Engineer: The target is a bacterial clan AA aspartic protease: MGLVYADIELINAEDVALARRYVIGEDEIKKINVSMLVDTGAYNLCINESIQEQLQLPFIEKRKAQLANGHIEEYDVVGPVKVKFKNRNTVCNALVLDGSNEPLLGAIPLEDMDVLVHPLRQELIVNPEHPYFAQMKLK

The starting antibody Fv, numbered sequentially along each chain, is: VH: QVQLVQSGAEVKKPGASVKVSCKAFGYIFIIYYTHWVRQAPGQGLEWVGWIKNRLGITNYAQKFQGRVTMTRDTSISTAYMELSRLRSDDTAVYYCARRNFLGVYLDIWGQGTMVTVSS VL: DIQMTQSPSSVSASVGDRVTIACRASESKNAFFNWYQQRPGKAPQLLIYAETVLYSGVPSRFSGSGSGTDFTLTINSLQPEDFATYYCQQYKNDRVTFGGGTKLEIK

Analyst: All structures and changes in binding here are predictions, not measurements.

Engineer: Can you tell me how binding shifts, if at all, with VH p.Asn100Val and VL p.Asn93Ser?

Analyst: It is predicted to shift downward. In the parent sequence, VH Asn100 in CDR-H3 grazes target Thr40, and VL Asn93 in CDR-L3 rests against target Glu129. The new design has no reliable pose, and neither replacement can be blamed alone.

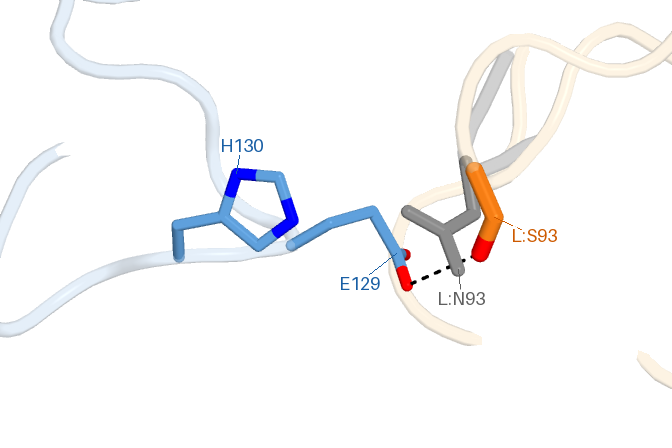
VL p.Asn93Ser near target Glu129 and His130, with the old side chain gray, the new one orange and target residues blue. Here and below, any dashes link polar atoms that lie close in one sampled model; only those that persist from model to model count as bonds in the text.

Engineer: What's the verdict on VH p.Asn53Thr?

Analyst: Unfavourable, with much weaker predicted binding. This CDR-H2 asparagine has no consistent target contact, and the threonine design cannot be placed confidently, so contacts don't explain it. A branched side chain might disturb the loop's shape.

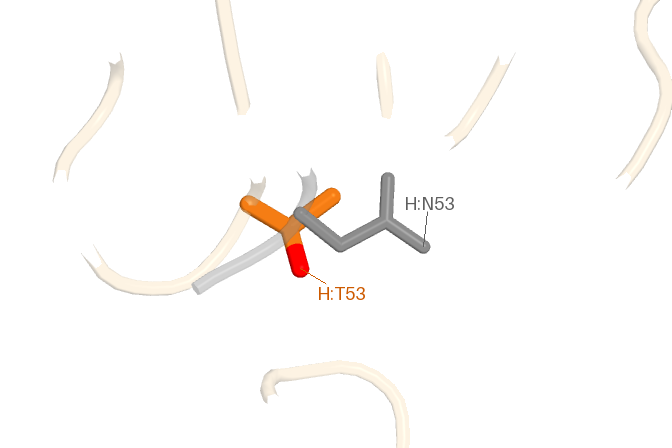
VH p.Asn53Thr, with no target residue close enough to draw.

Engineer: Does VH p.Gly103Glu make the antibody bind better?

Analyst: No, it is expected to bind far worse. The CDR-H3 glycine just brushes target Leu116. The glutamate's position is uncertain, but a negative charge may be unwelcome beside that hydrophobic strand.

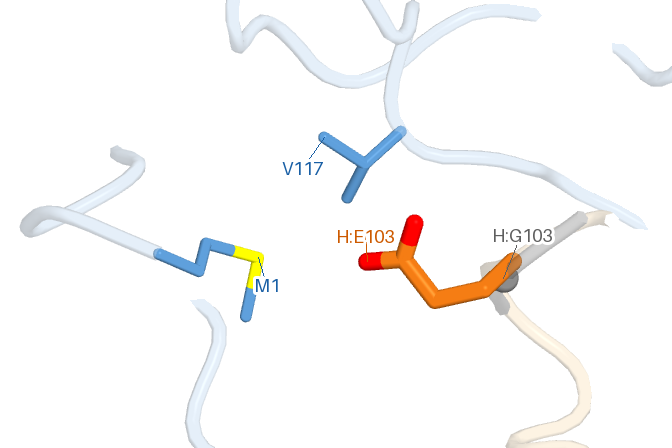
VH p.Gly103Glu with target Met1 and Val117.

Engineer: How does binding shift with VH p.Leu55Phe and VH p.Asn100Thr?

Analyst: Sharply downward, in the prediction. VH Leu55 in CDR-H2 lies against target Glu111, while VH Asn100 skims target Thr40. No dependable pose emerges afterwards. The larger ring could crowd the target's helix, or threonine could distort CDR-H3.

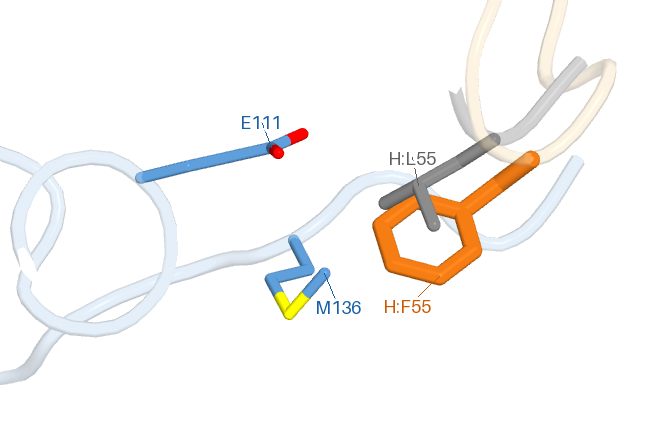
VH p.Leu55Phe with target Glu111 and Met136.

Engineer: What's the verdict on VH p.Tyr32Phe with VL p.Asn93Ser?

Analyst: Unfavourable: modelled binding weakens. VH Tyr32 in CDR-H1 loses its hydroxyl but has no stable target contact to begin with. Serine shortens the VL side chain that meets target Glu129. The new contacts are uncertain, so the cause stays open.

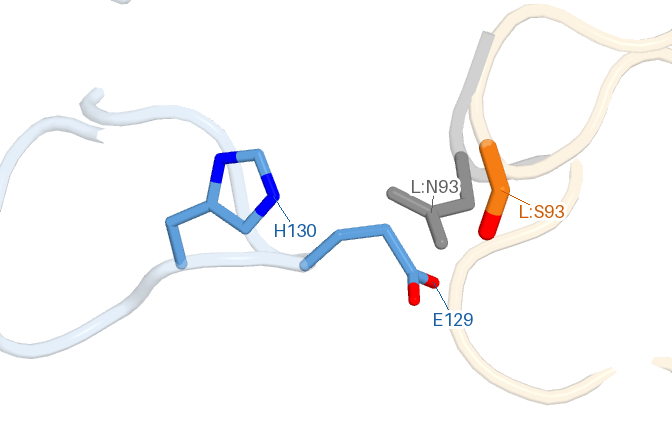
VL p.Asn93Ser with target Glu129 and His130.

Engineer: Do VL p.Thr52Tyr and VL p.Lys92Met improve binding?

Analyst: No, computed binding is far worse. VL Thr52 in CDR-L2 only just reaches target Leu120, and VL Lys92 in CDR-L3 forms a salt bridge with target Glu129. Methionine cannot keep that charge pair, and tyrosine adds bulk. Either could matter, and there is no trustworthy pose to consult.

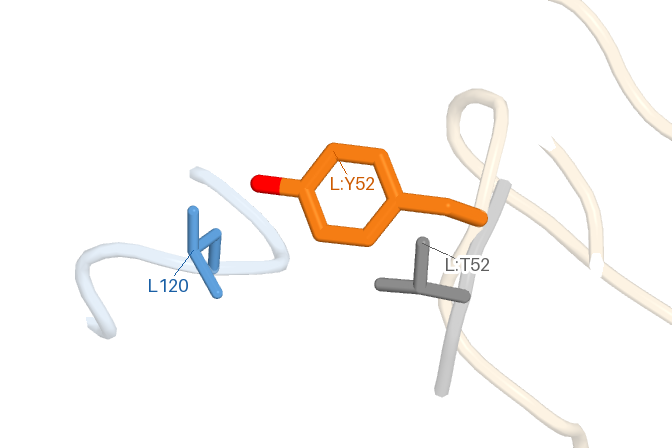
VL p.Thr52Tyr with target Leu120.

Engineer: Does binding shift at all with VH p.Asn100His?

Analyst: It shows no real predicted shift. Histidine turns a glancing contact with target Thr40 into packing and a hydrogen bond, but VH Ile28 loses its contact with target Gly41. The two may offset each other. The starting design remains the parent sequence.

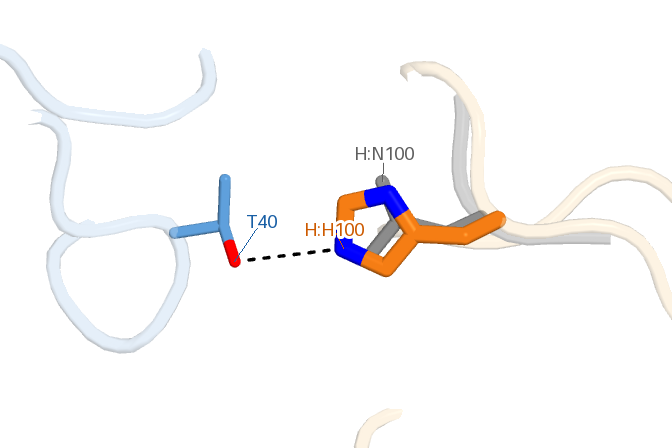
VH p.Asn100His with target Thr40.

Engineer: Your verdict on VH p.Ile28Val plus VL p.Lys92Asn?

Analyst: Unfavourable, with a large predicted loss of binding. Valine trims the CDR-H1 side chain lying on target Gly41, and asparagine removes the charge that pairs with target Glu129. The resulting complex is uncertain. Both designs lacking VL Lys92 fare very poorly, which suggests the lysine matters here, though neither isolates it.

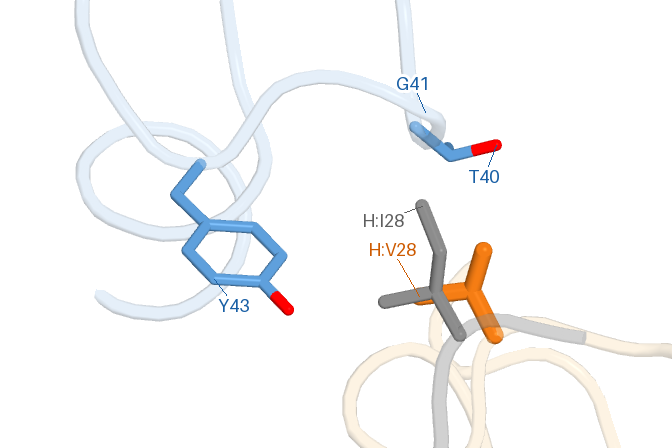
VH p.Ile28Val with target Thr40, Gly41 and Tyr43.

Engineer: Is binding any better with VH p.Leu55Lys and VL p.Asn93Ser?

Analyst: No, it is predicted to be worse. The original residues meet target Glu111 and Glu129, respectively. Lysine could in principle pair with a glutamate, but no reliable structure shows that. All three designs carrying VL Ser93 fall behind, making it a suspect, although it always comes with another replacement.

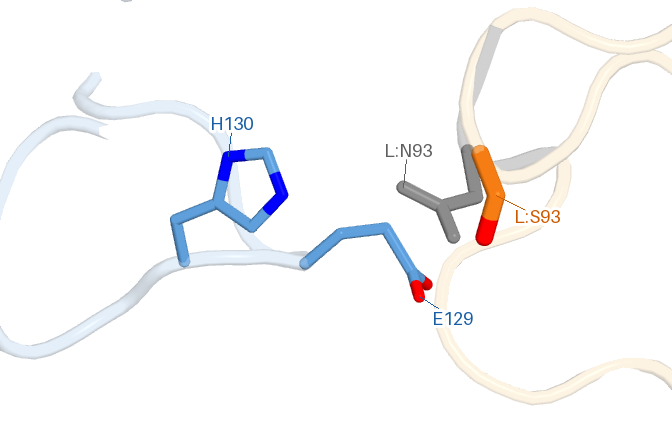
VL p.Asn93Ser beside target Glu129 and His130.

Engineer: Which way, if any, does binding move with VH p.Phe101Met?

Analyst: Upward, by prediction. This CDR-H3 phenylalanine contacts target Thr40, Ala107, Leu110 and Glu111, and methionine keeps all but Leu110. Nearby, VH Tyr33 gains packing and a hydrogen bond with target Glu111, and VH Arg54 settles against target Ile108. VH Lys52 loses its packing and salt bridge with target Glu111, and VH Ile28 leaves target Gly41. The flexible methionine may let neighbouring loops fit the helix better. This design becomes the parent sequence.

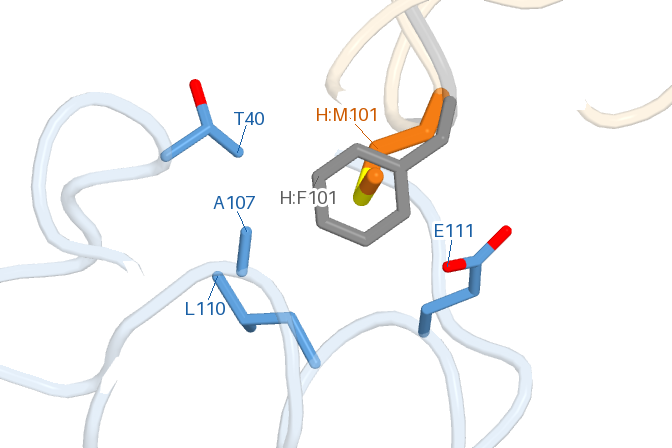
VH p.Phe101Met with target Thr40, Ala107, Leu110 and Glu111.

Engineer: What's the verdict on VH p.Tyr33Arg with VH p.Arg54Ser?

Analyst: Unfavourable: expected binding drops steeply. VH Tyr33 in CDR-H1 hydrogen-bonds to target Glu111. VH Arg54 in CDR-H2 touches target Ile108 and forms salt bridges with target Glu111 and Asp112. The new arrangement is unclear, but serine cannot supply those bridges, and an arginine at VH position 33 apparently doesn't compensate.

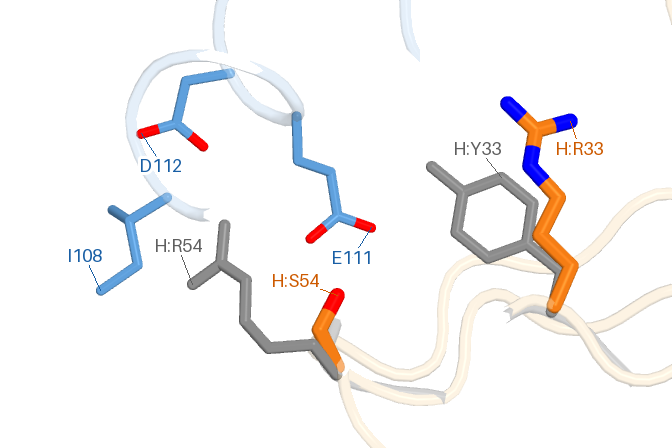
VH p.Arg54Ser and VH p.Tyr33Arg laid onto the parent sequence's pose, with target Ile108, Glu111 and Asp112.

Engineer: Does VL p.Asn93Ala strengthen binding?

Analyst: No, predicted binding stays about the same. Alanine rests against target Glu129 as asparagine does, so the amide seems dispensable. Shortening alone therefore looks a poor explanation for the serine designs, although their parent sequence differs. The alanine isn't carried forward.

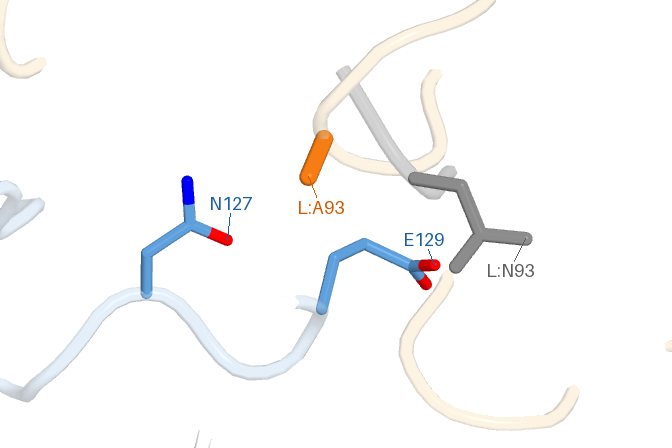
VL p.Asn93Ala with target Asn127 and Glu129.

Engineer: How does binding shift with VH p.Leu102Phe and VL p.Phe32Tyr?

Analyst: Far downward, as modelled. VH Leu102 in CDR-H3 nestles among target Thr40, Leu110, Val115, Leu116 and Val117, with a backbone-to-backbone hydrogen bond to the last. VL Phe32 in CDR-L1 lies against target His118 and Pro119. Phenylalanine may overfill the leucine's pocket, but the pose is unresolved and the added VL hydroxyl could also contribute.

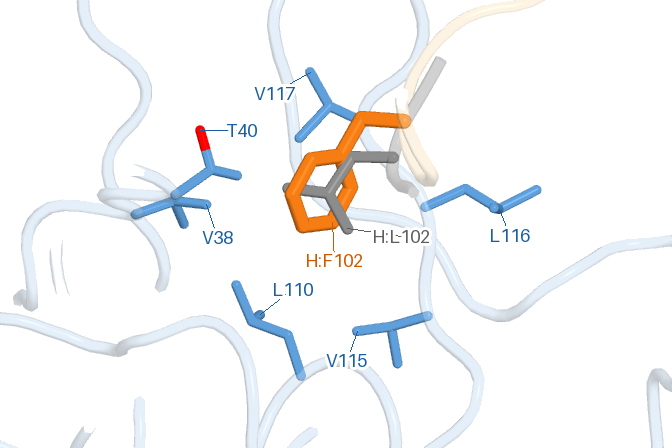
VH p.Leu102Phe with target Val38, Thr40, Leu110, Val115, Leu116 and Val117.

Engineer: And the verdict on VH p.Val104Ile with VL p.Phe32Trp?

Analyst: Favourable: predicted binding improves. In CDR-H3, isoleucine keeps valine's contact with target Pro119. Tryptophan also keeps that proline, while exchanging target His118 for target Leu116 and Pro128. Its broader ring plausibly covers more nonpolar surface, though the gain belongs to the pair. Both enter the parent sequence.

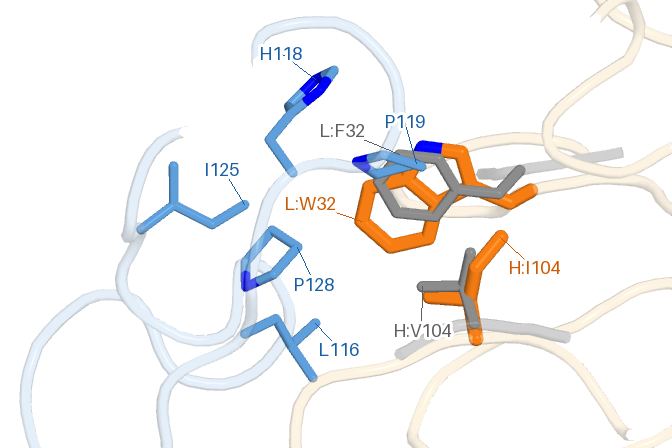
VL p.Phe32Trp and VH p.Val104Ile with target Leu116, His118, Pro119, Ile125 and Pro128.

Engineer: Do VH p.Gly103Tyr and VL p.Ala31Gly make it bind better?

Analyst: Yes, computed binding goes up. Where VH Gly103 hardly reaches target Leu116, tyrosine lies against target Met1 and Val117. In CDR-L1, VL position 31 goes from no steady contact to brushing target Glu129.

Elsewhere, VH Ile104 moves from target Pro119 to target Leu116, which VH Leu102 releases. VL Val53 meets target Leu120, and VL Asn93 gains a backbone hydrogen bond with target Glu129 as VL Asn30 loses touch with it. Tyrosine's fit suggests that glutamate's problem at VH position 103 is charge rather than size, though neither new replacement is isolated. Both are kept.

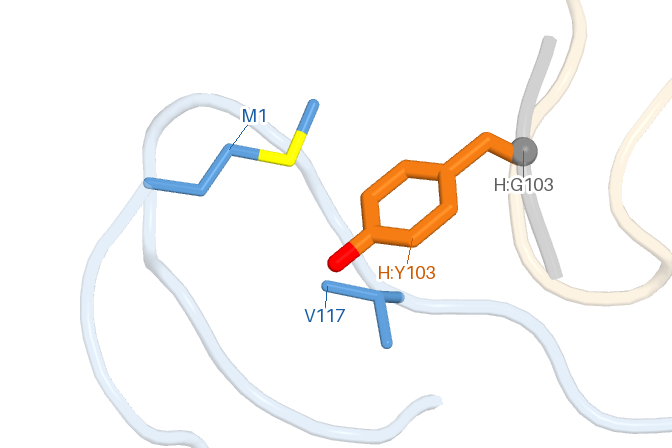
VH p.Gly103Tyr with target Met1 and Val117.

Engineer: Which design is best overall?

Analyst: The one combining VH p.Phe101Met, p.Gly103Tyr and p.Val104Ile with VL p.Ala31Gly and p.Phe32Trp. Its interface is confidently modelled, and it is predicted to bind far better than the start: VH: QVQLVQSGAEVKKPGASVKVSCKAFGYIFIIYYTHWVRQAPGQGLEWVGWIKNRLGITNYAQKFQGRVTMTRDTSISTAYMELSRLRSDDTAVYYCARRNMLYIYLDIWGQGTMVTVSS VL: DIQMTQSPSSVSASVGDRVTIACRASESKNGWFNWYQQRPGKAPQLLIYAETVLYSGVPSRFSGSGSGTDFTLTINSLQPEDFATYYCQQYKNDRVTFGGGTKLEIK

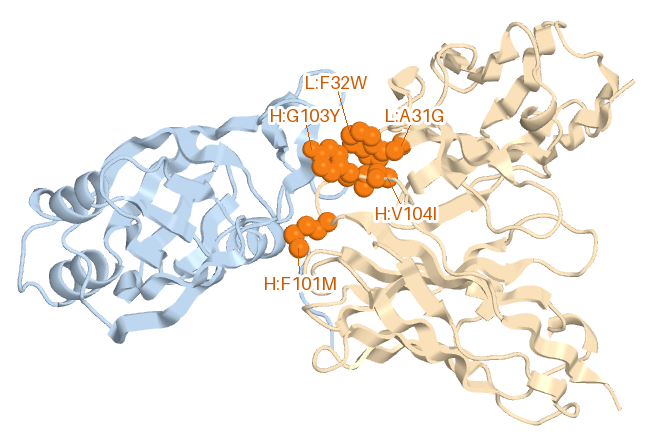
The whole final complex, with the target pale blue, the binder pale orange and side chains that differ from the start as orange spheres.

Engineer: So what does this target want from a binder?

Analyst: The predictions favour a largely hydrophobic CDR-H3. That means flexible VH Met101 against the target's helix, VH Leu102 in its pocket with a backbone bond to target Val117, aromatic VH Tyr103 by target Met1, and aliphatic VH Ile104 on target Leu116. Alongside, they favour a broad ring at VL position 32, over target Leu116, Pro119 and Pro128. Target Glu111 suits a hydrogen-bond donor at VH position 33 and, together with target Asp112, a positive charge at VH position 54.

They disfavour glutamate at VH position 103 and threonine at VH position 53. Paired replacements also suggest caution about enlarging VH Leu102, replacing VH Tyr33, Arg54 or Leu55, or putting serine at VL position 93. The same goes for neutralising VL Lys92, although its salt bridge is absent from the final model.